# Designing a minibinder against CheX

The target is the chemotaxis protein CheX from Helicobacter.

Target sequence: MNIFRNSFIDVVEKTICITPEESLLALKEGYISSIEILESGIVIYIVTNKDFLRLLSIKLLAEDNPDEETLEDLSKEFTNLITGRAKVLLQEKGRSFTISTPTFYHDKIMENYNNGVHFHIDDAHCSIFMRGA

Starting binder sequence: SKEEIIARLQKQVAEAKAIIAFVEENKYYPGESEEPLDEEGVKVLLKEIRTELMHLIIQLIEVILN

Modelled complex:
């Protein structure tokens, strides 16, 4: 989980230019994308609310009113950025893993996860969950 | 080189952002027909440009971070 925490901070500081605050409150529903670690079958879920994706849209796309298709694309691409950075951080420690392409979920609520880490920037929230094989 | 890739992507990102601003102001794509599009045509055009911008920015961030 520490590599995903560190990856999240790196990516958010580079995209949004703000250091996120860690939260005790889990975001269990919203815009949910996942990436599978192929060697273990572990799945990484990243849950964002609309305010979080709006920050990405403003900072990256100069769009303050993104449509739903854009929000879904941002959820998937953000998940790619987080897991890709985590892969590089783990490679620097002499380990590796292979990641899938992202999957976006409609009408999902997060349950049955091994552990999670949660972040916010004001009302913008993001949670990262790990689910075992 | 990594520096050359970053410079190329930064230029492409800046160009895409400039095109967005131009279309928002003028209602047509620069260097093509200057007949203004209606509101829906502008929305579709901006969506296409922003989709390309997203791909460029994701590539840029990946190169910078990794």

Every structure and outcome here is computed rather than measured, with each effect judged by comparing predicted interfaces.

## Step 1: I61Y

Is the I61Y variant an improvement over the starting design for binding the target? No, it is predicted to be on par, so Ile61 stays.

Ile61, on the binder's second helix, rests against target Thr15 and Leu81. The larger tyrosine keeps Thr15 but trades Leu81 for target Lys14. Nearby, binder Leu65 gains contact with target Arg85, while binder Glu62 and Ile64 lose their partners. The ring seems to rearrange the packing without improving it.

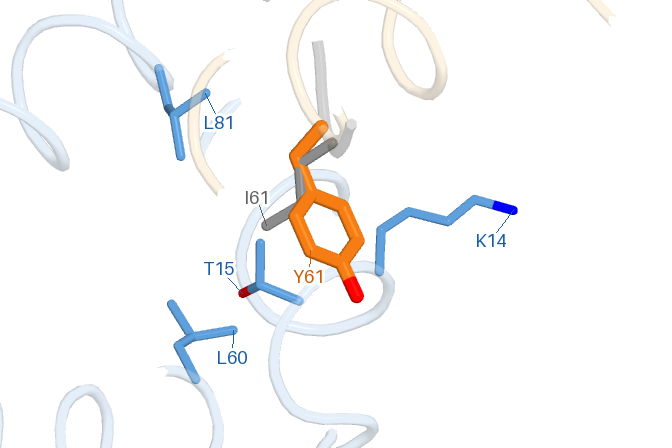
I61Y is shown with the old side chain in gray, the new one in orange, and target Lys14, Thr15, Leu60 and Leu81 in blue. Here and below, any dashes link polar atoms that lie close in one sampled model; only those that persist from model to model count as bonds in the text.

## Step 2: I64E

Compared with the running best, has the I64E version improved binding? Yes, predicted binding has improved, and the change is carried forward.

Near the end of the second helix, both side chains lie against target Lys14. A negative glutamate plausibly suits that positive neighbor better, although no salt bridge appears at this step. Farther away, binder Met54 shifts from target Asp73 and Leu74 toward Leu60, forming a backbone hydrogen bond, so the benefit may not be entirely local.

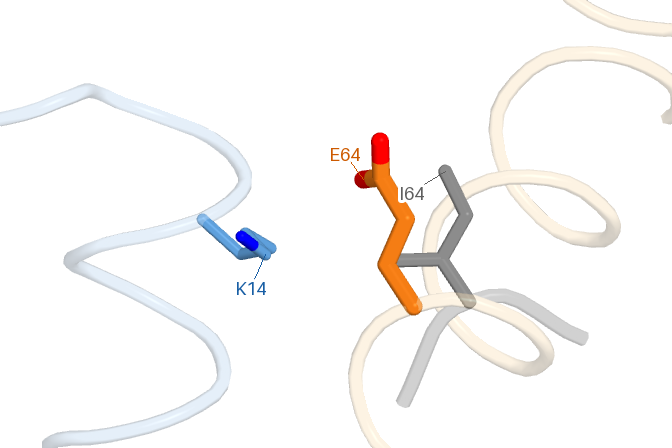
I64E is shown beside target Lys14.

## Step 3: E62D

Is this a worse binder after E62D than the running best? No, it is predicted to bind about the same, and the change is dropped.

Glu62, on the binder's second helix, only grazes target Leu81, as does the shorter aspartate. Either way, a charge sits beside a hydrophobic side chain. Elsewhere, binder Lys47 gains bonds to target Asp67 and Thr70, while binder Arg50 loses contacts with target Leu61 and Glu63. These shifts may cancel.

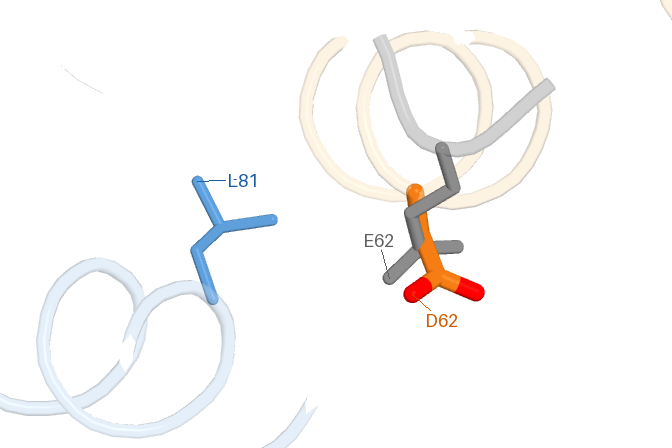
E62D is shown beside target Leu81.

## Step 4: E62Q

Is binding lower or higher after E62Q? Higher, according to the prediction, and this becomes the running best.

Glutamine has glutamate's length without its charge, and it settles against target Leu81, which both acids merely brushed. Since shortening the acid did not help, removing the charge is the likely advantage. Binder Arg50 also gains a hydrogen bond to the backbone of target Ala62, and binder Lys47 recovers its original salt bridge with target Asp67.

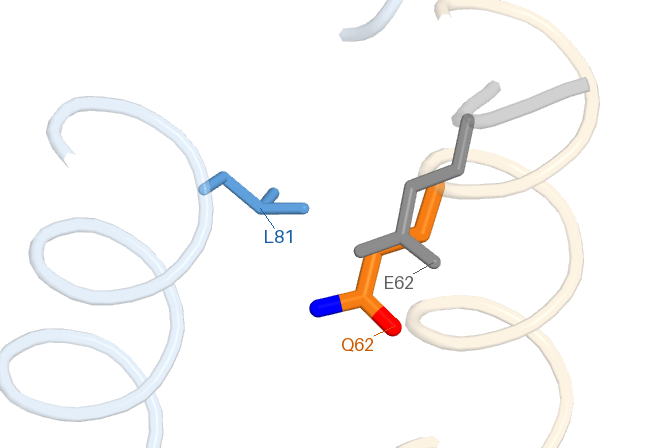
E62Q is shown next to target Leu81.

## Step 5: M54L

Would the M54L variant bind more weakly than the running best, or more strongly? Probably neither; the predictions are roughly equal, and Met54 remains.

From the binder's second helix, methionine touches target Leu61, Asp73, Leu74 and Glu77. Leucine reaches the same residues, suggesting that this patch accepts either similarly sized hydrophobic side chain. Binder Arg50 loses its bond to target Ala62 at no evident cost.

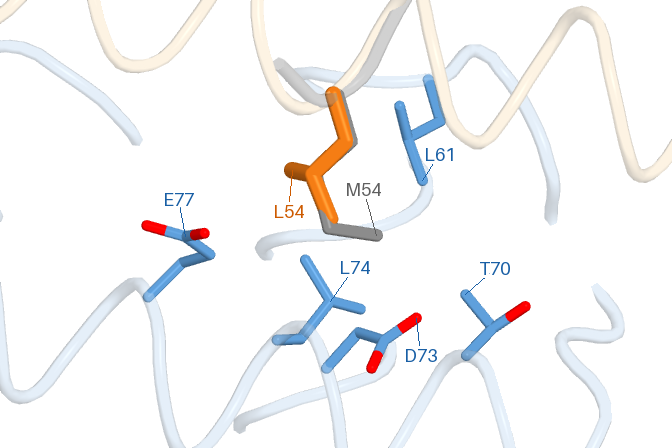
M54L is shown among target Leu61, Thr70, Asp73, Leu74 and Glu77.

## Step 6: R50D, E64L and N66D

Is the variant with R50D, E64L and N66D an improvement over the running best? No, it is predicted to be a large step backward, and all three changes are discarded.

In the running best, Arg50 on the binder's second helix hydrogen-bonds to the backbone of target Leu61 and Ala62 and forms a salt bridge with target Glu63. Binder Glu64 now bridges to target Lys14, and the binder's terminal Asn66 hydrogen-bonds to target Arg85.

The variant cannot be placed reliably, so its contacts are unknown. Asp50 might repel target Glu63, but no single change can be blamed.

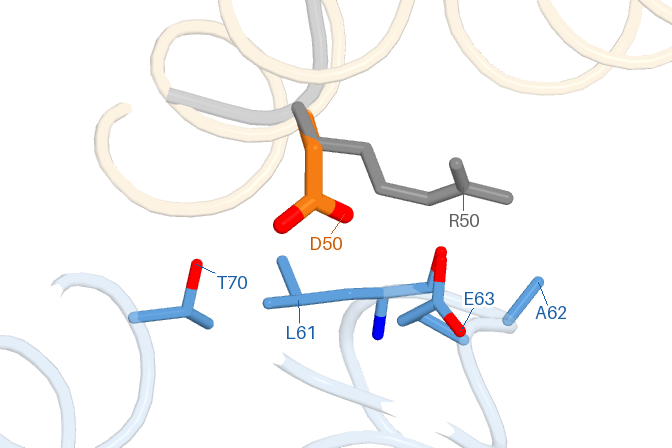
R50D is overlaid on the earlier design's pose, near target Leu61, Ala62, Glu63 and Thr70.

## Step 7: K47N

Compared with the running best, has K47N improved binding? No, predicted binding has declined, so Lys47 is kept.

This lysine on the binder's second helix forms salt bridges with target Asp67 and Glu69. Asparagine, shorter and neutral, hardly reaches Asp67. Binder Arg50 also loses its hydrogen bonds to the target backbone. The acidic patch appears to favor a long, positive side chain, which may also steady the nearby arginine.

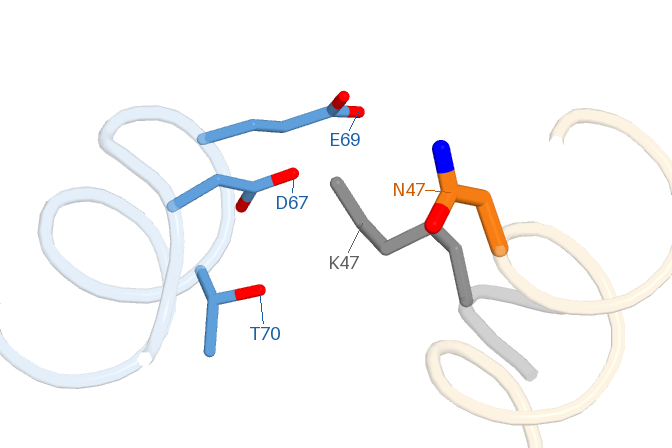
K47N is shown with target Asp67, Glu69 and Thr70.

## Step 8: E64W

Is this a worse binder after E64W than the running best? Yes, it is predicted to bind far worse, and Glu64 stays.

Tryptophan still lies against target Lys14 but cannot form glutamate's salt bridge, and binder Ile61 loses contact with target Leu60. The missing charge may matter, and the bulky ring may also disturb how this end of the helix sits.

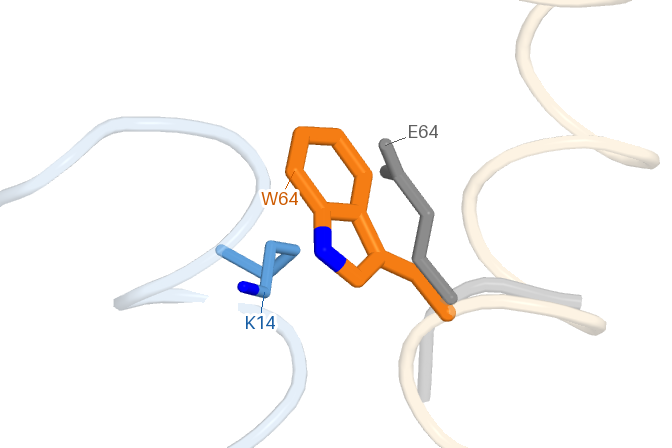
E64W is shown next to target Lys14.

## Step 9: I57A

Is binding lower or higher after I57A? It is computed to be higher, and Ala57 joins the running best.

Ile57, on the binder's second helix, leans on target Leu60, and alanine keeps that contact with just a methyl group. Lys17, on the binder's first helix, gains a hydrogen bond to the backbone of target Lys59, perhaps because less bulk lets the surfaces settle together. Binder Glu64 loses its salt bridge with target Lys14, so that bridge does not seem essential.

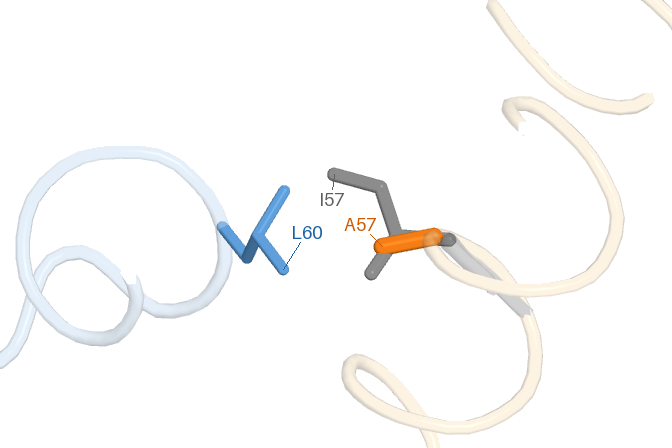
I57A is shown beside target Leu60.

## Step 10: A21K, A57N and E64I

Would a variant with A21K, A57N and E64I bind more weakly or more strongly? Probably neither; it is modelled as roughly equal, and the running best stands.

Binder position 21, on the first helix, makes no lasting target contact before or after. Asn57 still touches target Leu60 and adds a hydrogen bond to its backbone, while Ile64 stays against target Lys14. Binder Lys17 loses its bond to target Lys59. Gains may offset losses, but the individual effects cannot be separated.

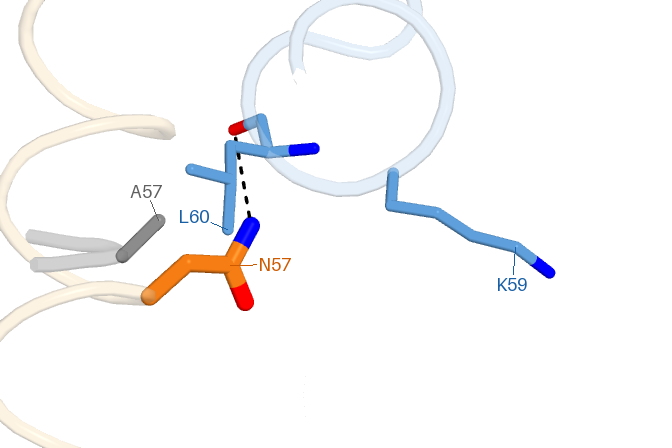
A57N is shown with target Lys59 and Leu60.

## Step 11: V63K

Is the V63K variant an improvement over the running best? No, predicted binding is far worse, and Val63 is retained.

Neither side chain at this second-helix position touches the target consistently. Yet binder Lys17 and Lys47 lose bonds to the target, while binder Ile6 and Val13 newly meet target Cys17 and Ala62, respectively. Local contacts do not explain the result. Possibly the added charge disturbs the binder's own packing and changes how it docks.

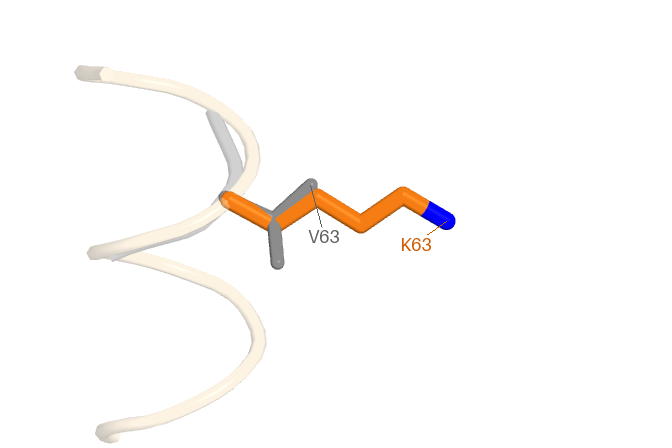
V63K is shown with no target residue close enough to be drawn.

## Step 12: R50T, E64G and L65I

Compared with the running best, has the version with R50T, E64G and L65I improved binding? No, predicted binding has declined sharply, and none of these changes is kept.

Binder Thr50 only skims target Leu61, giving up arginine's hydrogen bonds and salt bridge. Gly64 scarcely meets target Lys14, and glycine tends to destabilize helices. Next to it, Ile65 keeps leucine's contacts with target Asp10 and Val11 but leans on Arg85 in place of Lys14. Any of these could contribute.

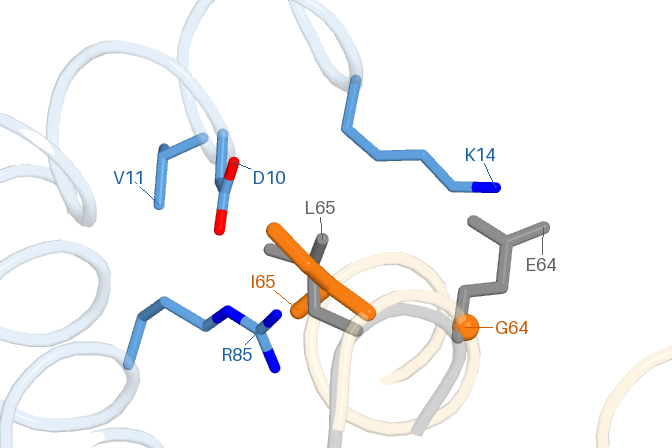
L65I and E64G are shown with target Asp10, Val11, Lys14 and Arg85.

## Step 13: R50D, I58H and I61T

Is this a worse binder after R50D, I58H and I61T? Yes, it is expected to bind far worse, and the running best is unchanged.

Beforehand, Ile58 on the binder's second helix rests on target Glu77 and Leu81, and binder Ile61 on target Lys14, Thr15, Leu60 and Leu81. The variant has no dependable docked structure. More polar side chains probably suit this patch poorly, but the charge reversal at binder position 50, shared with step 6, could also account for the loss.

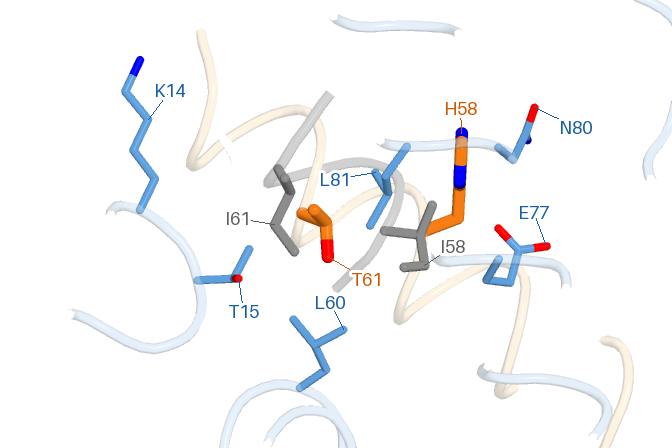
I61T and I58H are shown among target Lys14, Thr15, Leu60, Glu77, Asn80 and Leu81.

## Step 14: I61M

Is binding lower or higher after I61M? Lower in the prediction, so the binder keeps Ile61.

Methionine touches the same target residues: Lys14, Thr15, Leu60 and Leu81. Binder Lys47 loses a hydrogen bond to target Thr70, while binder Leu65 gains packing against target Arg85. These contacts offer no clear explanation. Methionine's flexibility might carry a cost that isoleucine and the earlier tyrosine avoid.

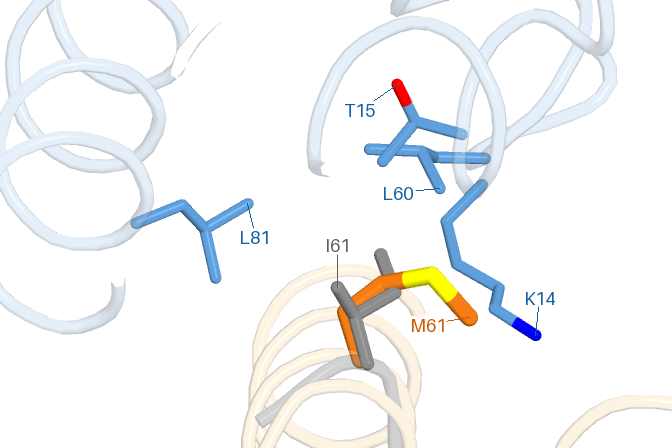
I61M is shown with target Lys14, Thr15, Leu60 and Leu81.

## Step 15: I5E, A16L and N66S

Would a variant with I5E, A16L and N66S bind more weakly or more strongly? More strongly, most likely, going by the prediction, and all three changes are carried forward.

Binder positions 5 and 16, on the first helix, have no persistent target contact in either design. At the binder's tip, Ser66 gives up asparagine's hydrogen bond to target Arg85 and only brushes Val88, while binder Leu65 gains packing against that arginine. The contacts leave the gain unexplained. An effect on the binder's own fold is possible, but no one change can take the credit.

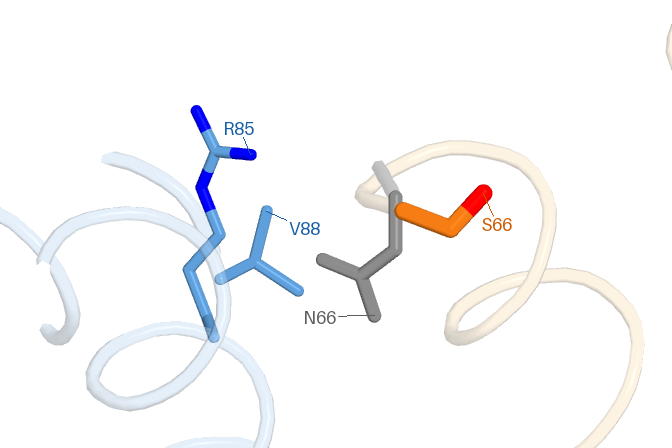
N66S is shown beside target Arg85 and Val88.

## Step 16: R50K

Is the R50K variant an improvement over the running best? No, it is predicted to be a step backward, and Arg50 stays.

Lysine preserves the salt bridge with target Glu63 but loses the hydrogen bonds to the backbone of target Leu61 and Ala62. Binder Lys17 also releases target Lys59. Charge alone seems insufficient here, probably because arginine's broad guanidinium group can reach several acceptors at once.

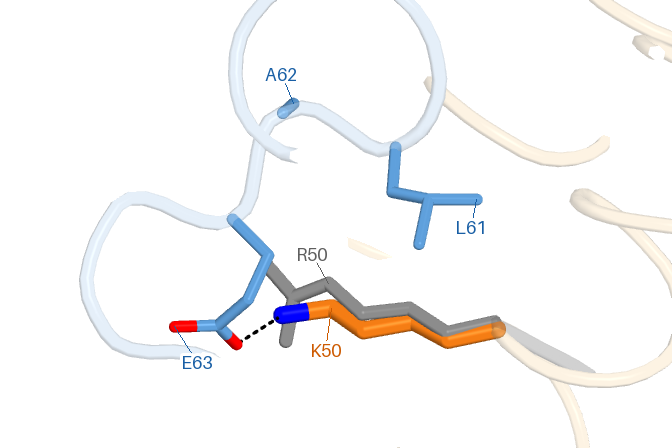
R50K is shown with target Leu61, Ala62 and Glu63.

## What the predictions favor

The overall best design comes from step 15. It carries I5E, A16L, I57A, E62Q, I64E and N66S, and is predicted to bind far better than the start, with a confidently modelled interface.

Final binder sequence: SKEEEIARLQKQVAELKAIIAFVEENKYYPGESEEPLDEEGVKVLLKEIRTELMHLAIQLIQVELS

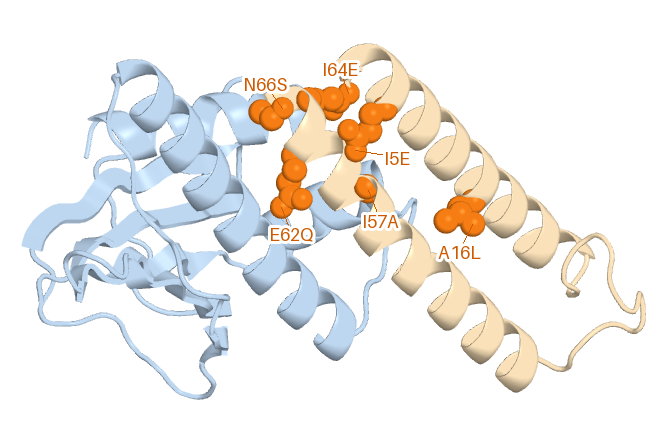
The whole final complex is shown with the target in pale blue, the binder in pale orange, and side chains that differ from the start as orange spheres.

What, then, does CheX want from a binder? The predictions favor an interface carried by the second helix, beginning with long, positive side chains. Binder Lys47 pairs with target Asp67 and Glu69, while binder Arg50 engages target Glu63 and the neighboring backbone. From the binder's first helix, Lys17 adds a bond to the backbone of target Lys59.

Farther along, they favor hydrophobic side chains at binder positions 53, 54, 58, 61 and 65, covering a target surface that includes Leu61, Leu74, Leu81, Thr15 and Val11. On the binder, position 54 accepts methionine or leucine, and position 61 does as well with tyrosine as with isoleucine. Small alanine is preferred to isoleucine at 57, neutral glutamine to an acid at 62, and glutamate to isoleucine at 64.

The binder changes to avoid, by these predictions, are asparagine at 47, lysine at 50, methionine at 61 and especially tryptophan at 64 or lysine at 63, even though position 63 makes no lasting contact with the target. Every variant that replaces Arg50 fares worse, so the predictions favor keeping that arginine.